Scientist: The target is a CULT domain-containing protein from Solidesulfovibrio, possibly just one domain of it: MVCAACRLMITAPSWRVAVAGTHRHVFANPLGHVFEIGCFAAAPGCAAIGSATSDFSWFPGTLWQAAVCVACGRHLGWRYVQSDGGTFFGLILNRLHQMPENLA

The starting binder is a nanobody: QVQLQESGGGLVQPGGSLRLSCAASGSISGIKIMGWYRQDPGKGRELVALIFDNGGTHYAGSVKGRFTISRDNAKNTVYLEMSSLKPEDTAVYYCNARRFVFGQLVETFWGQGTQVTVSS

Folding the sequences together gives this model.
């Protein structure tokens, strides 16, 4: 799955996880913007930026940081840190493209 | 409002060096990404380099190894050290800054640009 803006490899379907019972969630932020996110165990193409905070977290008991594409800086979602120290990414699905499978 | 002021452009011979500066002023709270773009006439802006607030950097493949982006947080200033300059580096160079609020990119700011010309 690549960044829709610059095509950098961000994550893969094999990294999909369920968090709070499902992989896909629809949330609104305090600015009223609505996001459909997918949860992933890893996103090597993302950089986590800013200080980690629990403010307004969609996943109670977690800290989060914005996650951006390391190549173009596009906002792709958030990295979450769970209370047990585990991490996952909530990635905005319409900002990713799944590349067509090619047998090259 | 955020204002970005570029400086340091000019004419230089192939193989030469320049240092670009971008000073940010105004309401700079929440700026998490700064960078440099460049543009040829009639084309879109091409990313040159990014610097993230975690210290991480990214470079376009065409400049990697020749250009270095750095930040002086005390001066709210980002630098682009350009070495081994080539004629194809000729462009207007724009500073870019991105503000985040509640973990979301909400504003993007651009400087007015500084001309870099690499010619014998």

Where do they meet?

Colleague: Every structure and outcome here is computed, not measured, and numbering runs sequentially along each chain rather than by an antibody scheme. The nanobody's CDR1 and CDR2 cover target residues Ala48 to Gly50 and Val68 to Gly73. CDR3 also reaches the target's Asn29 to Phe35, Phe56, Ala66, His75 and Trp78. Each design alters the nanobody and is compared with the incumbent, the best so far.

Scientist: Take Phe100 to Arg with Phe102 to Leu, in CDR3. Phe100 lies against target Ile49, Ala66, Val68 and His75, and Phe102 against Pro30, Leu31 and Phe56.

Colleague: That design underperforms badly in silico, with no reliable binding position. Both rings leave largely nonpolar surroundings, but their effects can't be separated.

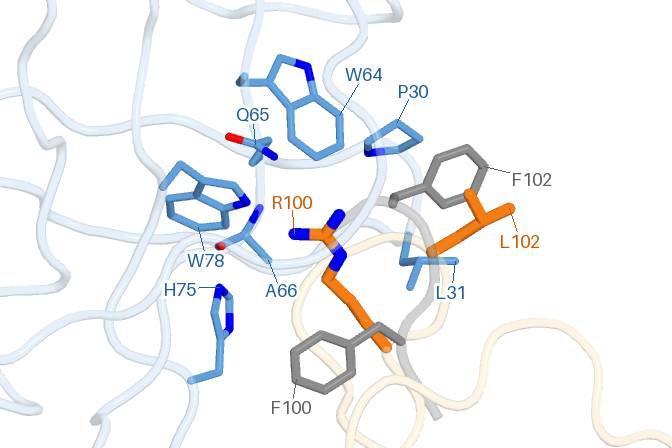
Phe100 to Arg and Phe102 to Leu, overlaid on the earlier pose near target Pro30, Leu31, Ala66 and His75, with old side chains gray, new ones orange and the target blue. Only one of the repeated predictions is pictured each time, with dashes for its possible hydrogen bonds; the text goes by what most predictions agree on, which may be fewer bonds.

Scientist: What about Phe102 to Ile alone, at that same Pro30, Leu31 and Phe56 patch?

Colleague: It comes out far behind in the prediction, again without a dependable pose. Being hydrophobic seems insufficient; the patch probably suits a broad, flat ring.

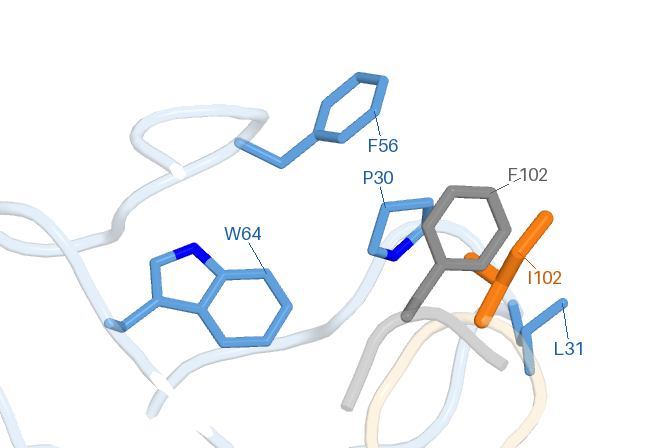
Phe102 to Ile, overlaid on the earlier pose beside target Pro30, Leu31, Phe56 and Trp64.

Scientist: Now Ile28 to Thr in CDR1 with His58 to Asn in CDR2. Ile28 has no consistent contact; His58 touches target Val70 and Ala71 and hydrogen-bonds to Ala71's backbone.

Colleague: The pair outperforms the start in silico and becomes the incumbent. Thr28 makes no lasting contact either, while Asn58 keeps the hydrogen bond and the Val70 contact. Nothing there explains the gain or assigns it to one change.

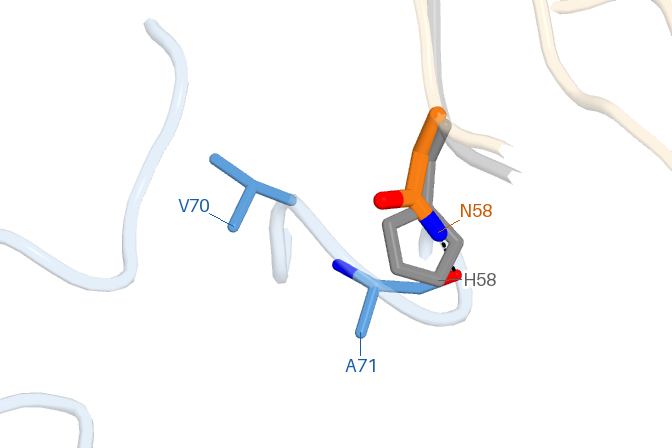
His58 to Asn beside target Val70 and Ala71.

Scientist: CDR2's Asn54 hydrogen-bonds to the backbone of target Ala48. How does Asn54 to Asp fare?

Colleague: It falls far behind in the prediction. Asp54 only grazes Ala48, and the binder's Ile33 and Phe52 lose target Gly73 and Val70, respectively. Asn probably donates a hydrogen bond to a backbone carbonyl, which charged Asp cannot do.

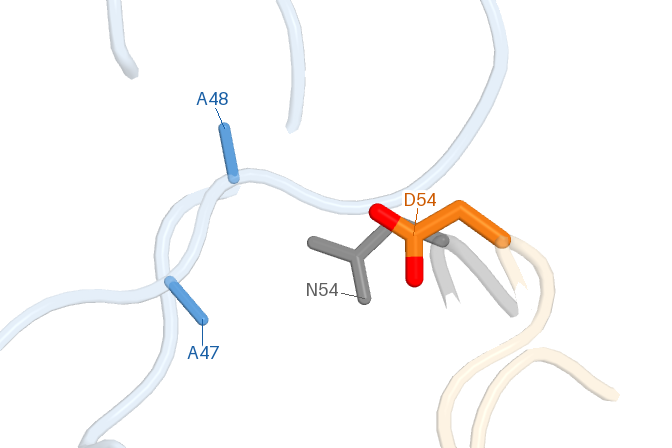
Asn54 to Asp near target Ala47 and Ala48.

Scientist: And Asn58 to Ile, where the amide meets target Val70 and bonds to Ala71?

Colleague: In silico it underperforms by a wide margin, and its placement is uncertain. Ile's side chain cannot hydrogen-bond, which may be why.

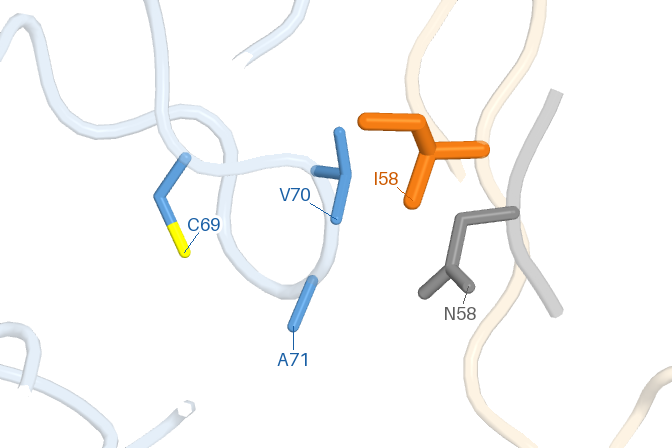
Asn58 to Ile near target Cys69, Val70 and Ala71.

Scientist: Suppose that same Asn58 goes back to His, alongside Val101 to Ile. Val101, in CDR3, just brushes target Leu31.

Colleague: The prediction puts that far behind. His58 recovers its original contacts, hydrogen bond included, and Ile101 has no persistent partner. The contacts don't account for the drop, and either change could contribute.

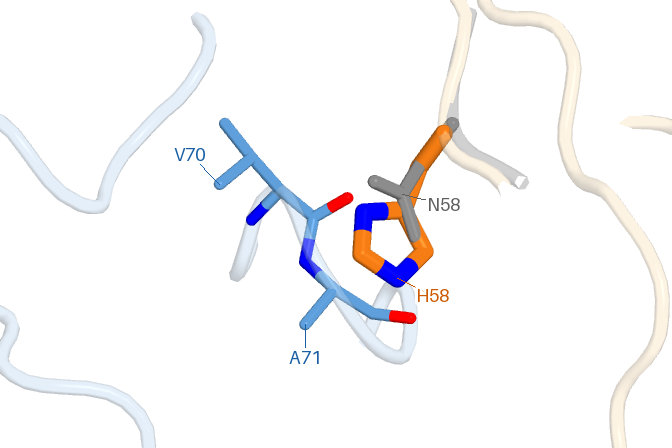
Asn58 to His beside target Val70 and Ala71.

Scientist: In CDR1, Lys32 rests against target Ile49 and Gly50. What does Lys32 to Leu do?

Colleague: It outperforms the incumbent by a large margin in silico and replaces it. Leu32 touches the same residues, while the binder's Asn58 shifts its packing from target Val70 to Ala71. Leu likely covers Ile49 without bringing a charge to a nonpolar surface.

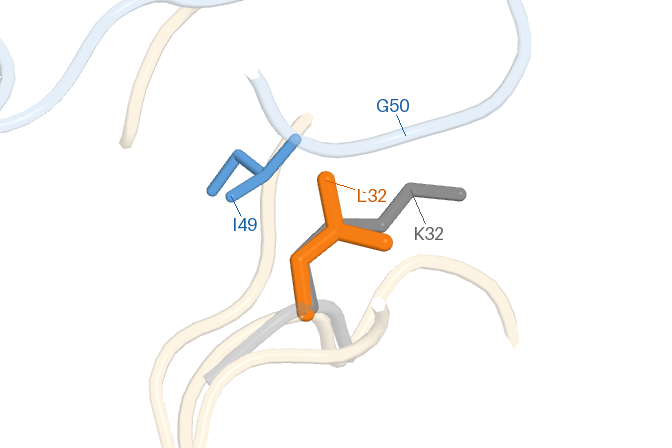
Lys32 to Leu against target Ile49 and Gly50.

Scientist: Its neighbour Ile33 nestles among target Ile49, Val68 and Gly73. What about Ile33 to Tyr?

Colleague: That comes out far behind in the prediction. Tyr33 keeps Ile49 and Gly73 and adds a hydrogen bond to Gly73's backbone, but loses Val68. Close nonpolar fit apparently matters more than the added bond.

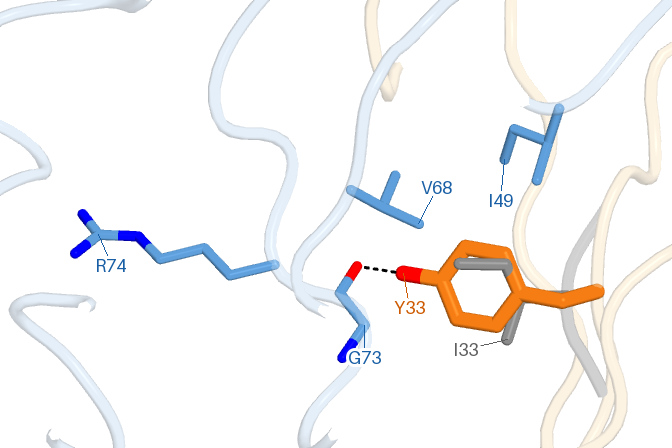
Ile33 to Tyr among target Ile49, Val68, Gly73 and Arg74.

Scientist: How about Phe100 to Leu, where the ring spans target Ile49, Ala66, Val68 and His75?

Colleague: It underperforms in silico. Leu100 retains only His75. The binder's Phe52 picks up target Gly73, but its Gln104 loses target His33 and His75. Leu seems too small to fill the space, and the effect may spread along CDR3.

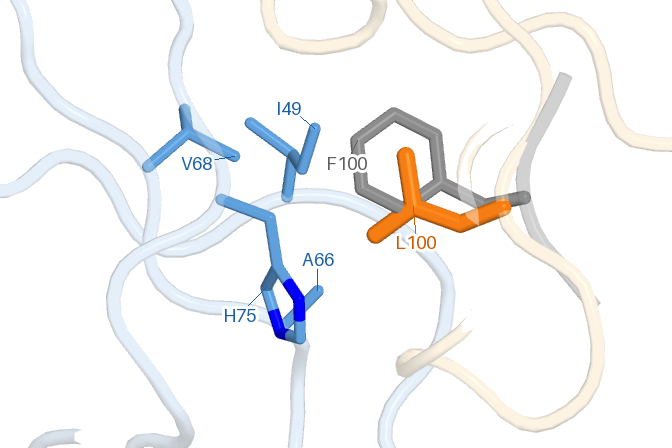
Phe100 to Leu near target Ile49, Ala66, Val68 and His75.

Scientist: Asn58 now both touches and hydrogen-bonds to target Ala71. What happens with Asn58 to Phe?

Colleague: The design comes out behind in the prediction. Phe58 still touches Ala71, but the hydrogen bond is gone, and a ring presumably can't compensate.

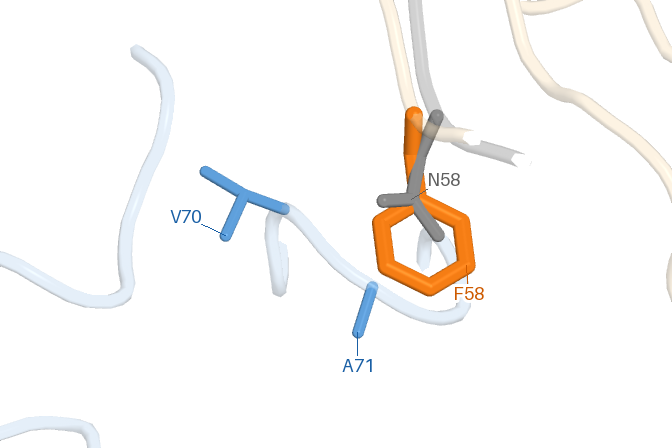
Asn58 to Phe beside target Val70 and Ala71.

Scientist: Consider Leu32 to Gly, at the contact with target Ile49 and Gly50.

Colleague: It underperforms heavily in silico. Gly32 scarcely reaches Ile49, and the binder's Asn58 regains target Val70. Removing the side chain probably uncovers the patch and may loosen CDR1.

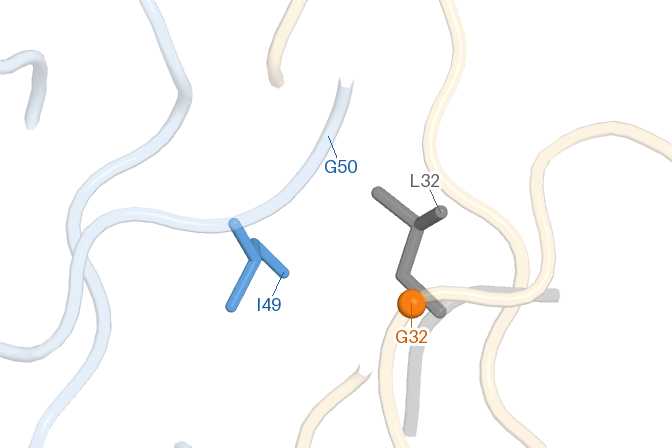
Leu32 to Gly near target Ile49 and Gly50.

Scientist: And Asn58 to Asp, a similar shape at the target's Ala71 backbone?

Colleague: It ends up behind in the prediction. Asp58 touches Val70 but loses Ala71 and the hydrogen bond. Together with Ile and Phe, that suggests the position needs a donor.

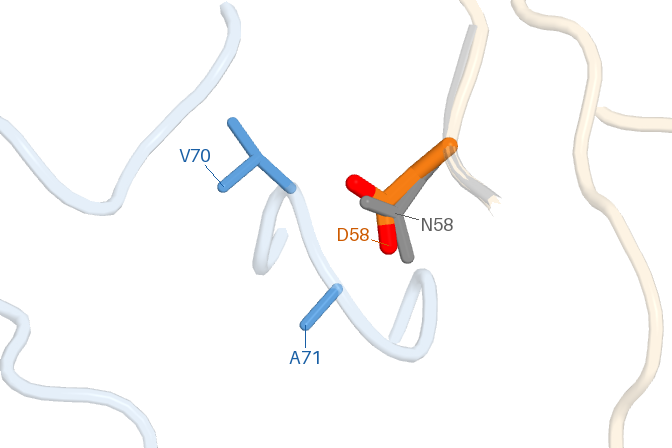
Asn58 to Asp beside target Val70 and Ala71.

Scientist: With Leu32 in place, what does Asn54 to Asp do at the bond to target Ala48?

Colleague: It underperforms in silico here too, though by less. Asp54 again makes only glancing contact with Ala48, while the binder's Asn58 regains target Val70. The missing donor remains the likely cause.

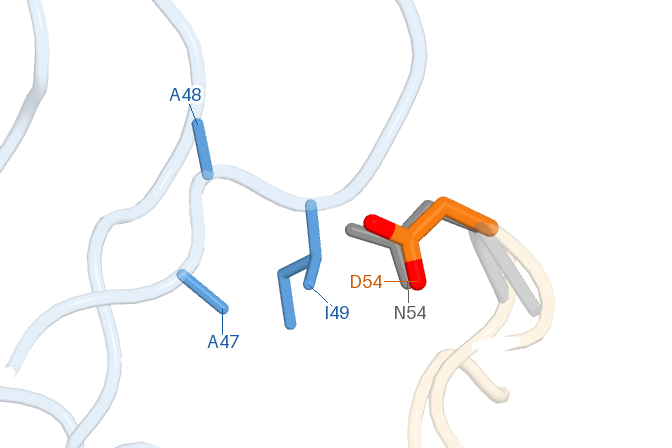
Asn54 to Asp near target Ala47, Ala48 and Ile49.

Scientist: CDR3's Arg98 hydrogen-bonds to the backbone of target Cys72 and Gly73, and leans on Gly73. What about Arg98 to Met?

Colleague: That lands far behind in the prediction. Met98 hardly meets Gly73 and loses the hydrogen bonds; the binder's Asn58 again picks up target Val70. Arg's guanidinium probably grips this loop's carbonyls, and Met has no equivalent.

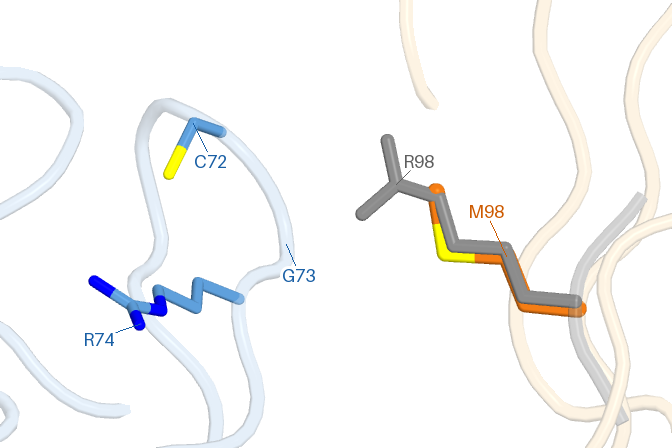
Arg98 to Met beside target Cys72, Gly73 and Arg74.

Scientist: Take Ile33 to Gly, back among target Ile49, Val68 and Gly73.

Colleague: In silico it underperforms severely. Gly33 holds no stable contact. The binder's Phe52 trades target Val70 for Gly73, and its Asn58 gains Val70. Given the Tyr result, this spot seems to want a medium-sized aliphatic side chain.

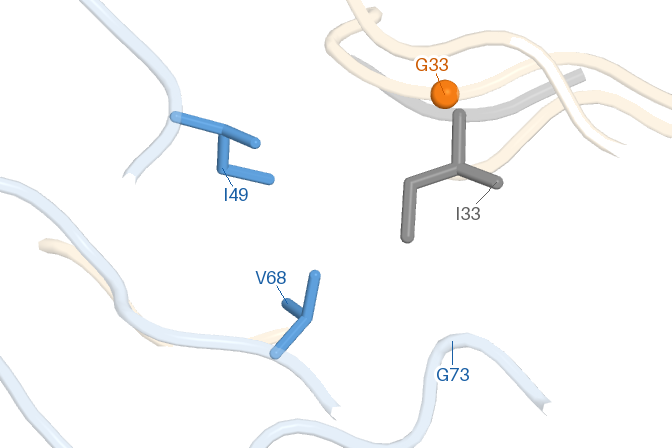
Ile33 to Gly near target Ile49, Val68 and Gly73.

Scientist: And Phe102 to Asp, where the ring meets target Pro30, Leu31 and Phe56?

Colleague: It comes out far behind in the prediction. Asp102 loses that patch and merely skims target Trp64, and the binder's Gln104 stops packing against target His33. A small, charged group is likely a poor match for this greasy surface.

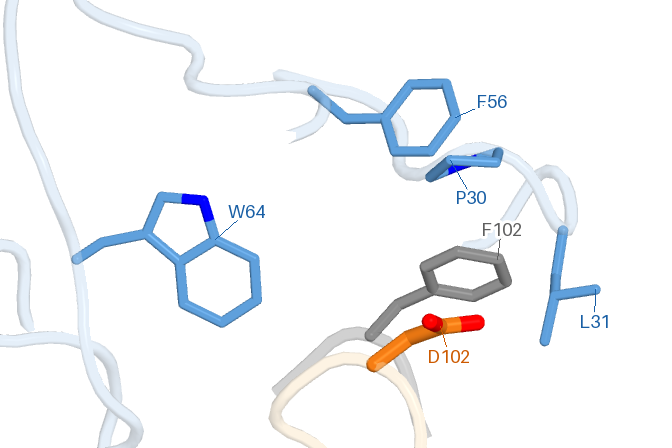
Phe102 to Asp near target Pro30, Leu31, Phe56 and Trp64.

Scientist: CDR3's Gln104 hydrogen-bonds to target Asn29 and His33, and lies against His33, Phe35 and His75. How does Gln104 to Glu do?

Colleague: It comes out ahead in the prediction and is the new incumbent. Glu104 keeps the same contacts, so they don't explain the gain. A carboxylate may accept stronger hydrogen bonds from Asn29 and His33.

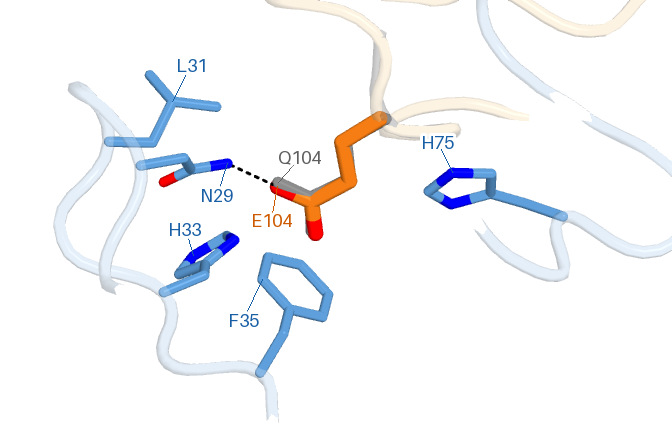
Gln104 to Glu among target Asn29, His33, Phe35 and His75.

Scientist: Now Leu32 to Gln with Gly103 to Ile. Leu32 covers target Ile49 and Gly50; in CDR3, Gly103's backbone hydrogen-bonds to target His75 and Trp78.

Colleague: Together they underperform greatly in silico. Gln32 keeps Leu's contacts. Ile103 keeps the Trp78 bond, loses the His75 bond, and presses against target Asn29, Pro30, Trp58, Trp64 and Trp78. The binder's Phe102 loses target Pro30 and Phe56, while its Glu104 swaps the bond to target Asn29 for a salt bridge with target Arg95. Added bulk may displace the loop tip, but neither change is isolated.

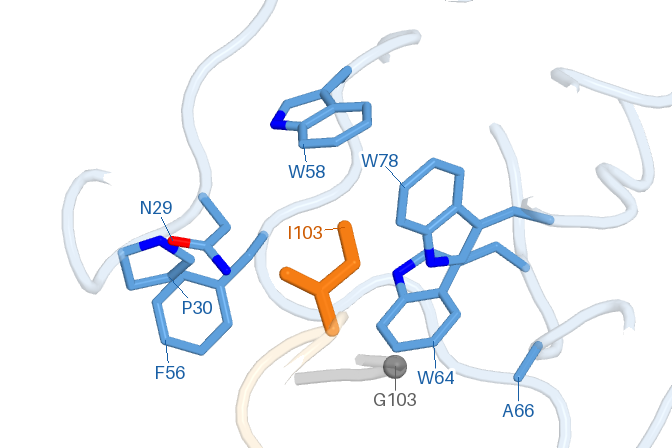
Gly103 to Ile among target Asn29, Pro30, Trp58, Trp64 and Trp78.

Scientist: What about Leu32 to Asn alone, against target Ile49 and Gly50?

Colleague: The prediction has it behind. Asn32 keeps Ile49 but loses Gly50. A polar amide probably suits this surface less well than Leu.

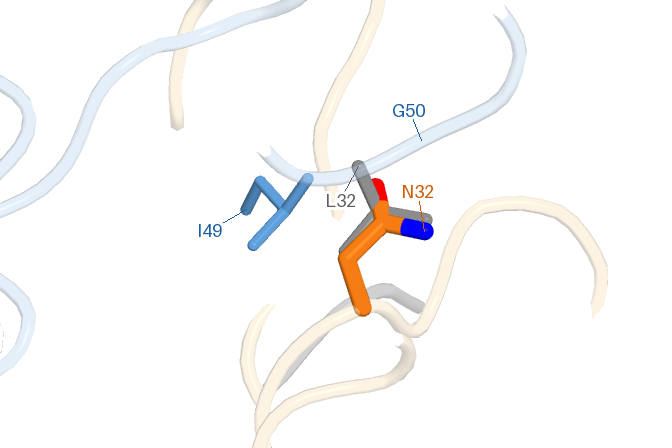
Leu32 to Asn beside target Ile49 and Gly50.

Scientist: Which design is best overall?

Colleague: The one carrying Ile28 to Thr, Lys32 to Leu, His58 to Asn and Gln104 to Glu. It far outperforms the start in silico, with a confidently modelled interface.

Its sequence is: QVQLQESGGGLVQPGGSLRLSCAASGSTSGILIMGWYRQDPGKGRELVALIFDNGGTNYAGSVKGRFTISRDNAKNTVYLEMSSLKPEDTAVYYCNARRFVFGELVETFWGQGTQVTVSS

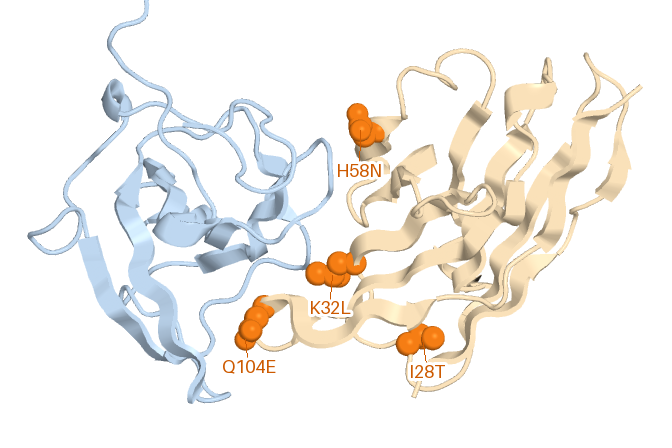
The final complex, with the target pale blue, the binder pale orange and side chains that differ from the start as orange spheres.

Scientist: So what does this target want from a binder?

Colleague: The predictions favor nonpolar cover around the target's Ile49 and Val68: Leu at binder position 32, Ile at 33 and Phe at 100. Phe52 shares that surface, though it is never varied. They also favor Phe at 102, against target Pro30, Leu31 and Phe56.

For the target's exposed backbone, they favor hydrogen-bond donors: binder Asn54 for Ala48, Asn58 for Ala71, and Arg98 for Cys72 and Gly73. Glu is preferred to Gln at binder position 104, by target Asn29 and His33. Gly103 looks worth keeping, though it is only changed in combination.

The predictions argue against shrinking the CDR3 phenylalanines, putting Gly at 32 or 33, enlarging 33 to Tyr, placing charged or polar groups at 32, and replacing the donors at 54, 58 or 98 with acidic or nonpolar side chains.